Side-chain replacements in an antibody Fv against UPF0147 protein EU530_00830

The target is the UPF0147 protein EU530_00830, and the site is a mostly helical surface that includes a short loop.

Target sequence: MPRKTKKQISEEITETLEQANYLLDQISGDNSVPRNIRRVTGEATEAINNDEESPAVNASNAISLLDDLSQDPNCPLHTRTRIYQILSLLEQIKD

Starting Fv, with heavy (HC) and light (LC) variable domains: VH: QVQLVQSGAEVKKPGASVKVSCKASGYTFTDDVIHWVRQAPGQGLEWMGYINLSISRAKYNEKFRGKATMTSDTSASTAYMELSSLRSDDTAVYYCARAGLLTFALAYWGQGTTVTVSS VL: DIVMTQSPSTLSASVGDRVTITCKASQDISKDVAWYQQKPGKAPKLLISDADKLESGVPSRFSGSGSGTEFTLTISSLQPDDFATYFCQQYFRPPMTFGQGTKLEIK

Co-folded model of the target and the binder:
């Protein structure tokens, strides 16, 4: 039974959050994306970077925001694709 | 028309600091990500990081953490990069750049700012 | 860090030639690759985004292809204006990294 060390799990979480932060930054800084979508992705960035909670709680909060956004009919296709990528990353984060 | 215009060339001594500016025009600057890229003489391109102006968040290449500080002044439509404790190997051309529409590739580039560090 | 390895480092060619420059990524980066042209004293110019999308205003003799780990930039019929240095760049994840460059010289 392969087991990851506590250090390996922490490093994977850090890498996953760095990728999620990157993708969120690209949406919130994309002027072609509707303003309400940019605002919510900024709120998701704040959620995953919350120092007061665990990474899993942070991920869960961000997932909730992004799930609502992925169903917004005004969300451009390329943006929706990136949101699904972010959701996939955040769902990997467990406590 | 999107344009990024950078501050002029700088000549500095080792140990000094320099602050390079990147002024944007032709679009609303408040919802943007500005990247910084350097190119040492005769060398390739090296990504230094970006600043997300909409949430005032910077991401640095770890190689430049502590060397570079990226800030912005949204009311002036200007991004800044400060280089501290300059050394001769900081001599390079420093570019600001931003993504185009529908891609994260860097479609718009400033003209570059040459920083020369010499004794 | 994702390493982008370009080949060749220098390419000598004549006007009218078909040239191909390759870039290999150290891991799967999907299609998150751009190609830039740079002339001496000038900023890089974006040619190709997302591996194969030609940027507005770029001549149709430029094309890109690839996905995963191997990417190519092709110039179908070389023109005098095309002698420059070319860089690939990945934007799949930070730190963003460039290939070392390919200098395209007149033969």

The site takes in helical residues from E18 to G29, the D30/N31/S32 loop, and further helical positions including R38, H78 and R82. Binder residues carry HC or LC, target residues have no prefix, and numbering is sequential along each chain. Nothing here has been assayed: all structures and effects on binding are model predictions.

1. The first mutant is HC L102R, and its predicted binding is far stronger than that of the start. In CDR-H3, leucine only grazes S32 and H78, whereas arginine packs against H78 and hydrogen-bonds to D30 through its backbone. This polar patch probably accepts arginine more readily than a branched hydrocarbon, though neighbouring contacts also rearrange. The mutant becomes the running best.

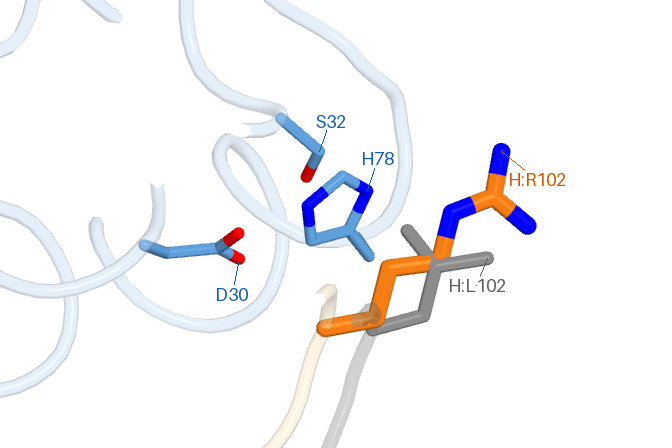
HC L102R near D30, S32 and H78, with the old side chain gray, the new one orange and target residues blue. Here and below, any dashes link polar atoms that lie close in one sampled model; the text goes by what most predictions agree on, which may be fewer bonds.

2. Computationally, the binder carrying LC F92W binds comparably to the running best. This CDR-L3 position goes from brushing Q19 and Y22 to making a backbone hydrogen bond with Q19, while HC L101 loses contact with N31. The larger ring brings no evident benefit and is not kept.

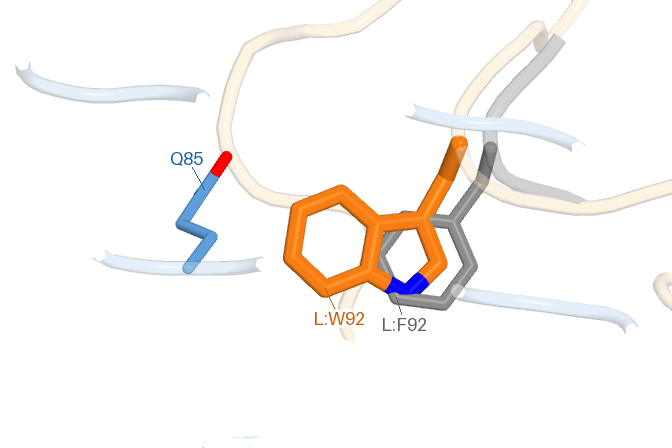
LC F92W with target Q85.

3. Once LC F92M is in place, the binder is expected to bind as before. Methionine makes the same backbone bond to Q19 as tryptophan, which suggests that the position does not need an aromatic ring. Phenylalanine stays.

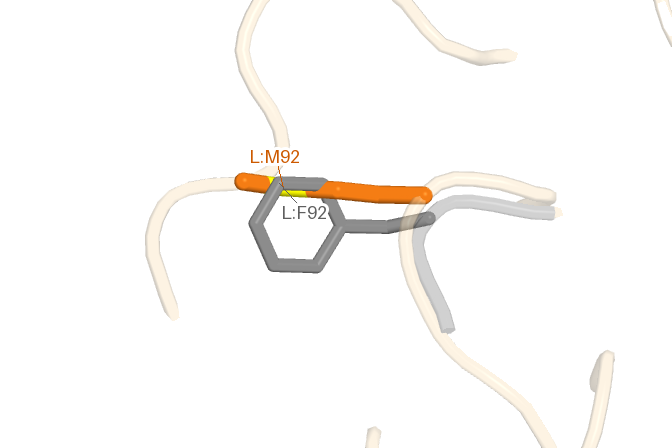
LC F92M, with no target residue close enough to draw.

4. Against the target, the HC R57V plus HC R102L mutant is predicted to perform far worse than the running best. The arginines had engaged N49 (from CDR-H2) and D30 and H78 (from CDR-H3), and the mutant cannot be placed reliably. Undoing the first replacement could account for the drop, so the valine's effect is unclear. Neither is kept.

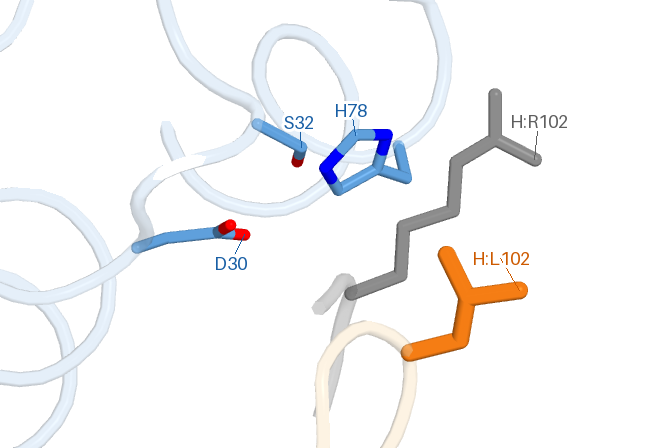
HC R102L near D30, S32 and H78.

5. HC Y27Q with HC K59R: a far worse binder by prediction, and not carried forward. The CDR-H1 tyrosine only skims N31, as the CDR-H2 lysine does E18. Such light contacts do not explain the loss, and the mutant has no trustworthy pose to inspect.

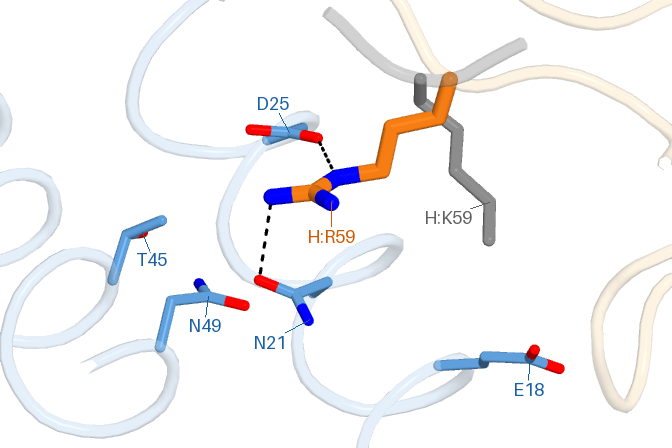
HC K59R near E18, N21, D25, T45 and N49.

6. As for HC R98P with LC Y91F, the binder ends up binding worse in the model, and both are dropped. LC F91 keeps the backbone bond to Y22, while HC P98 loses marginal contact with G29 and N31. Proline may distort the base of CDR-H3, or the tyrosine hydroxyl may matter, but the two effects cannot be separated.

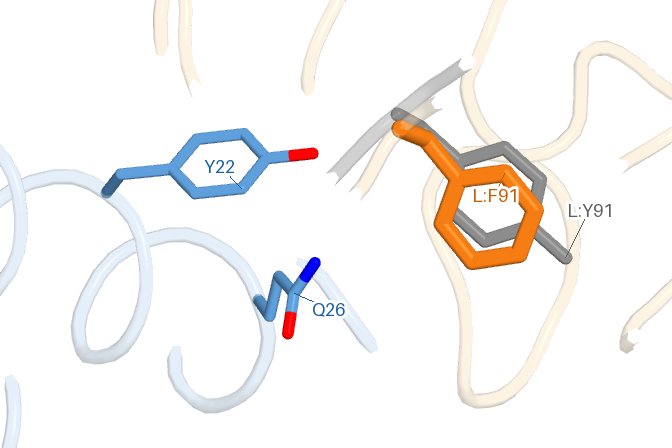
LC Y91F beside Y22 and Q26.

7. Here the mutant is LC F92Y with LC R93N, and its predicted binding is weaker than that of the running best. Both positions lose a faint contact with Q19 and still graze Y22. Elsewhere, HC D31 loses its salt bridge to R38, and new contacts with R39 and N31 apparently do not compensate. The pair is set aside.

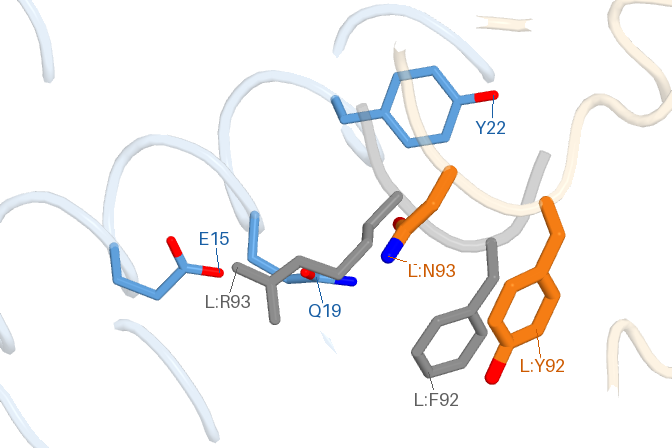
LC F92Y and LC R93N near E15, Q19 and Y22.

8. Computationally, the binder carrying HC L101D and LC R93K compares favorably with the running best, and takes its place. The CDR-H3 leucine rested on N31 and S32; aspartate keeps S32 but sits near the like-charged D30. The lysine, like the arginine before it, hardly reaches the target, and the HC D31 salt bridge to R38 is lost. These contacts do not explain the gain.

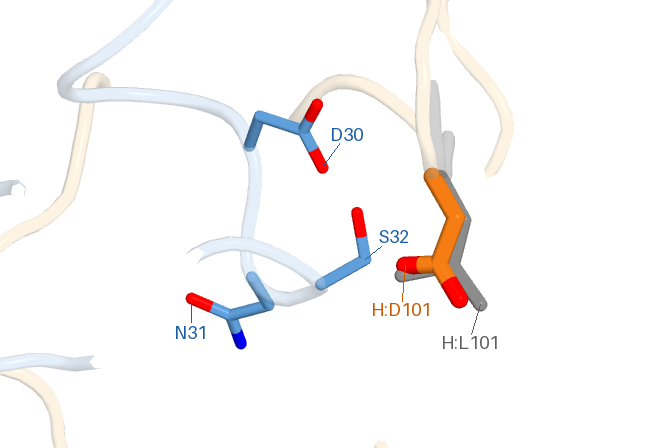
HC L101D beside D30, N31 and S32.

9. With HC R102G in place, the binder is predicted to bind more tightly, giving a new running best. Packing against H78 goes, but the backbone now bonds to S32 as well as D30. The pose shifts: HC H35 bonds to Q26 and HC F104 gains L23 and R82, while some contacts with R38 and S28 disappear. Glycine's small size and flexibility plausibly let CDR-H3 settle more closely.

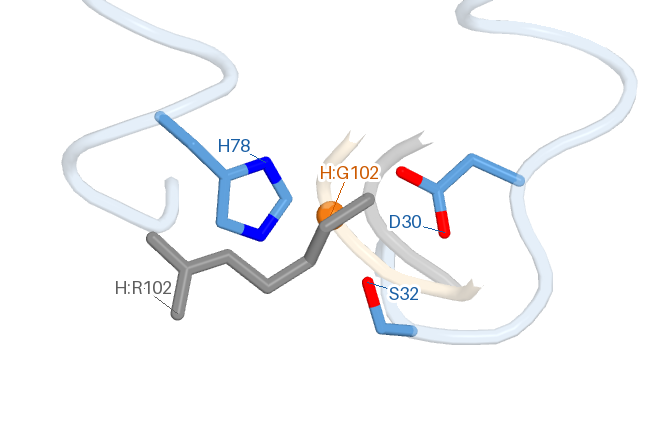
HC R102G near D30, S32 and H78.

10. Against the target, the HC F104W mutant is computed to perform worse than the running best. The CDR-H3 phenylalanine nestles among Y22, L23, Q26 and R82. Tryptophan lies against D25 and Q26 instead, and the HC H35 bond to Q26 breaks. The indole is probably too large for this niche, so phenylalanine stays.

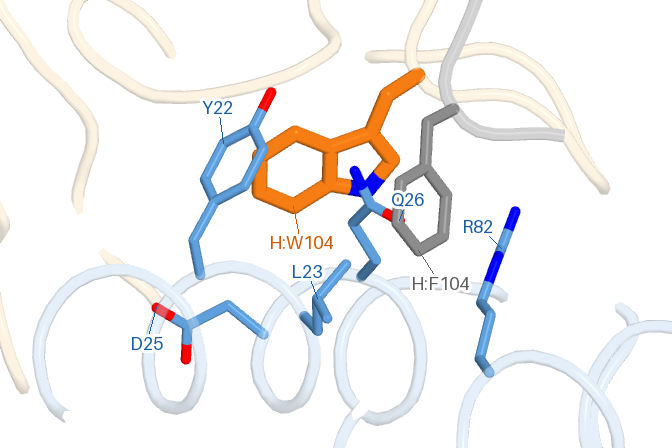
HC F104W among Y22, L23, D25, Q26 and R82.

11. LC K93R: no real change in predicted binding, and lysine stays. Both side chains lie against Q19, and losing lysine's salt bridge to E15 has no apparent net cost. This reversal hints that HC L101D supplied the gain in mutant 8, although the pose has since shifted.

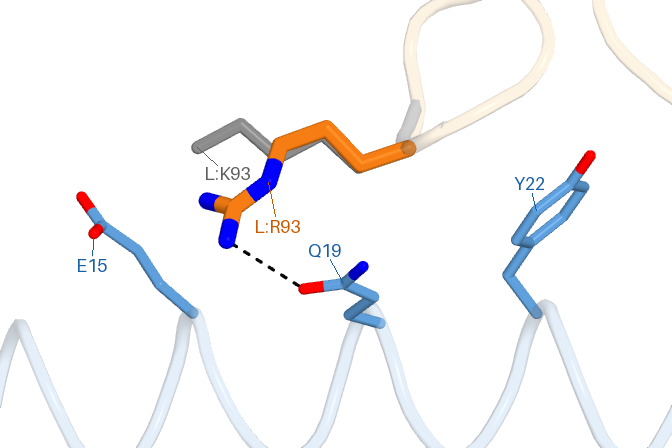
LC K93R near E15, Q19 and Y22.

12. As for HC T28K with HC Y50T, predicted binding ends up far worse, and neither is kept. HC T28 has no stable contact in the running best, whereas HC Y50 in CDR-H2 packs against Y22 and D25 and hydrogen-bonds to D25. Losing that ring and its far-reaching hydroxyl is the likelier cause, but the replacements come together and the mutant's pose is uncertain.

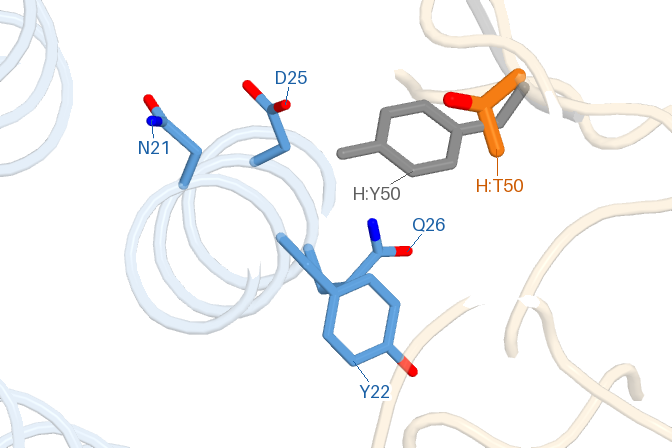
HC Y50T laid onto the earlier design's pose, near N21, Y22, D25 and Q26.

13. Next is HC G102D, whose modelled binding is far weaker than that of the running best. Aspartate keeps the backbone bond to D30 and engages H78, but loses the bond to S32 and puts a negative charge beside D30. HC H35 also lets go of Q26, and HC F104 of L23. Repulsion and added bulk probably undo the fit that glycine allows, so glycine stays.

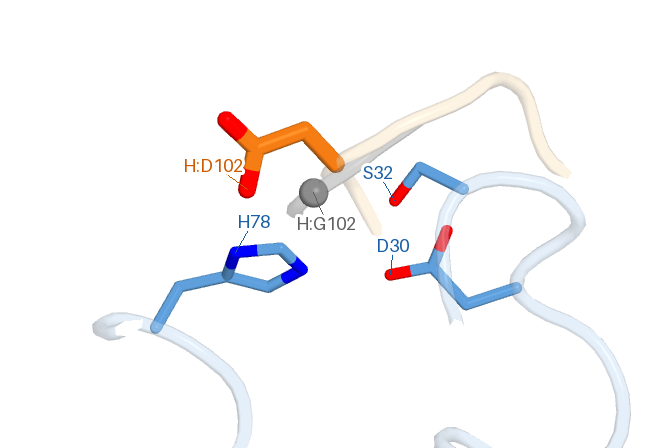
HC G102D near D30, S32 and H78.

14. Computationally, the binder carrying HC R57V and LC M96L binds better than the running best, and both are carried forward. Valine gives up a salt bridge to D25 and makes no lasting contact, while leucine in CDR-L3 sits against Y22 as methionine did. HC N52 now packs against D25, and HC K59 against N21. The valine may make room for those neighbours, or leucine may fit Y22 better, but neither can be credited alone.

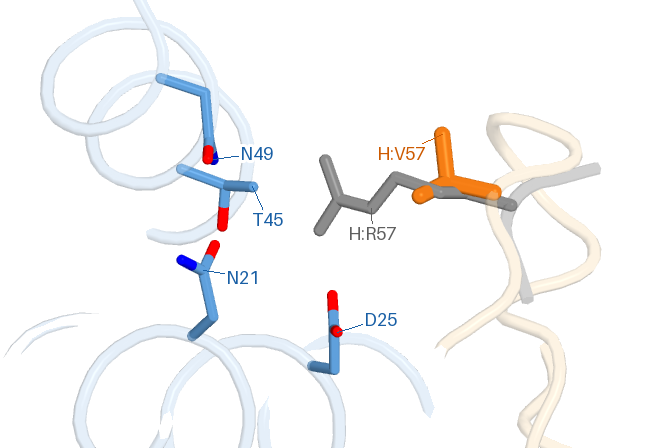
HC R57V near N21, D25, T45 and N49.

15. Once LC S30D is introduced, the binder is expected to bind much as before. Neither side chain holds a contact with the target from this CDR-L1 position, so the added charge presumably has little to act on. Serine is retained.

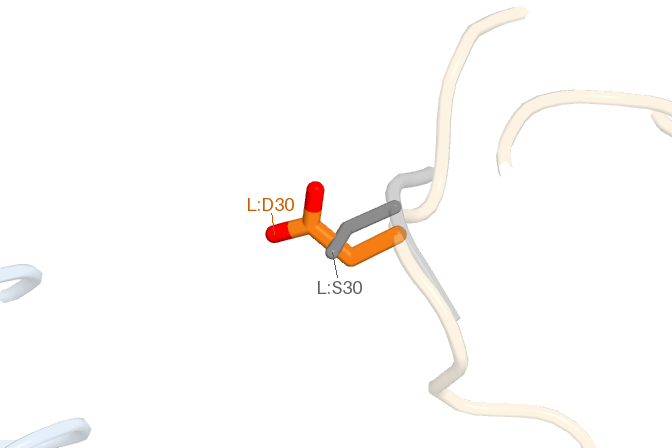
LC S30D, with no target residue close enough to draw.

16. Against the target, the HC Y27F plus LC F92M mutant is predicted to perform on par with the running best, which stands. Either HC ring just grazes N31, and the LC backbone bond to Q19 persists. Neither the HC hydroxyl nor the LC ring appears essential.

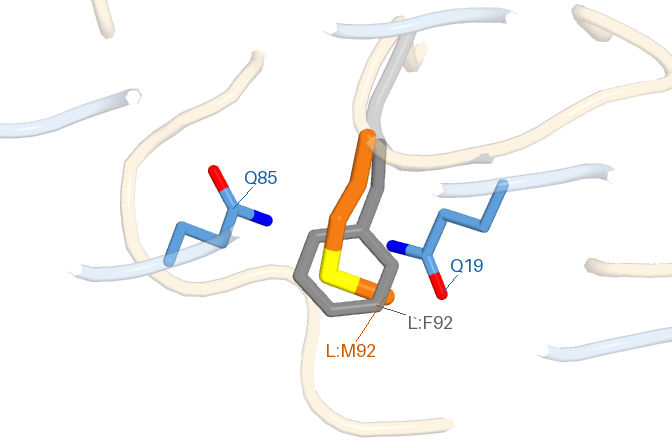
LC F92M near Q19 and Q85.

17. LC K93Q with LC P94I: essentially no change in predicted binding. Glutamine only brushes Q19, where lysine packed. Isoleucine keeps proline's contacts with E18 and Y22 and adds a backbone bond to Q19. The changes may offset each other or both be minor, and neither is kept.

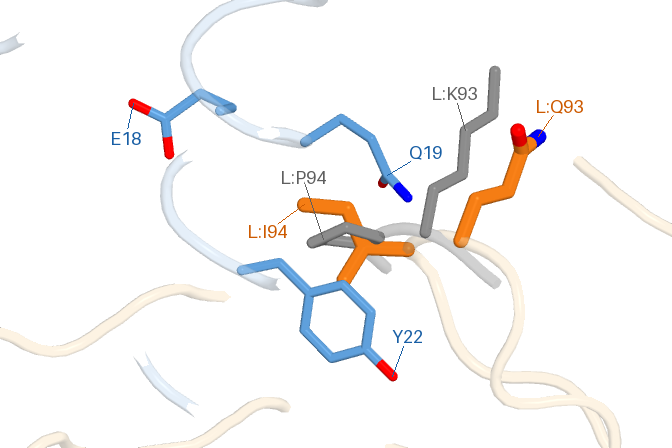
LC K93Q and LC P94I near E18, Q19 and Y22.

The best design overall is mutant 14, which has a confidently modelled interface and is predicted to bind far better than the start. It differs from the start by HC R57V, HC L101D, HC L102G, LC R93K and LC M96L.

Final sequence: VH: QVQLVQSGAEVKKPGASVKVSCKASGYTFTDDVIHWVRQAPGQGLEWMGYINLSISVAKYNEKFRGKATMTSDTSASTAYMELSSLRSDDTAVYYCARAGDGTFALAYWGQGTTVTVSS VL: DIVMTQSPSTLSASVGDRVTITCKASQDISKDVAWYQQKPGKAPKLLISDADKLESGVPSRFSGSGSGTEFTLTISSLQPDDFATYFCQQYFKPPLTFGQGTKLEIK

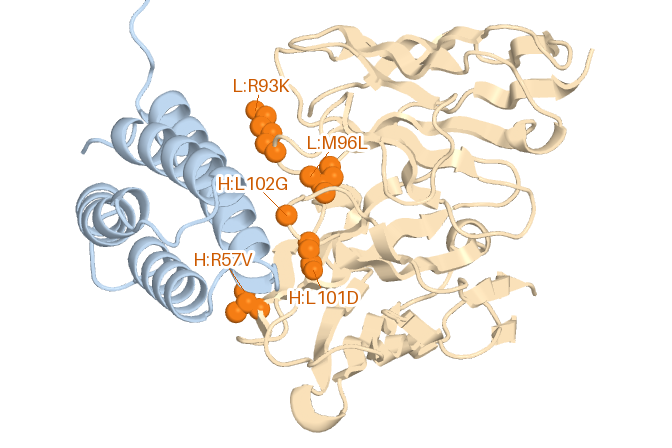
The final complex, with the target pale blue, the binder pale orange and side chains that differ from the start as orange spheres.

The predictions favor a binder that surrounds Y22 with aromatic and aliphatic side chains: HC Y50, HC F104, LC P94 and LC L96. Around that core, HC Y50 and HC N52 hydrogen-bond to D25 and HC H35 to Q26, while HC D31 and LC D32 pair with R38 and R82 respectively. At the target loop, they favor HC G102, which binds D30 and S32 through its backbone, next to HC D101, which is accepted despite its charge. LC position 92 also works through its backbone and takes phenylalanine, tryptophan or methionine, and LC position 93 takes lysine or arginine.

The predictions disfavor leucine or aspartate at HC position 102 and tryptophan at HC position 104. HC Y50T, HC R98P and the pairs in mutants 5 and 7 also call for caution, although the evidence against them comes only from double replacements.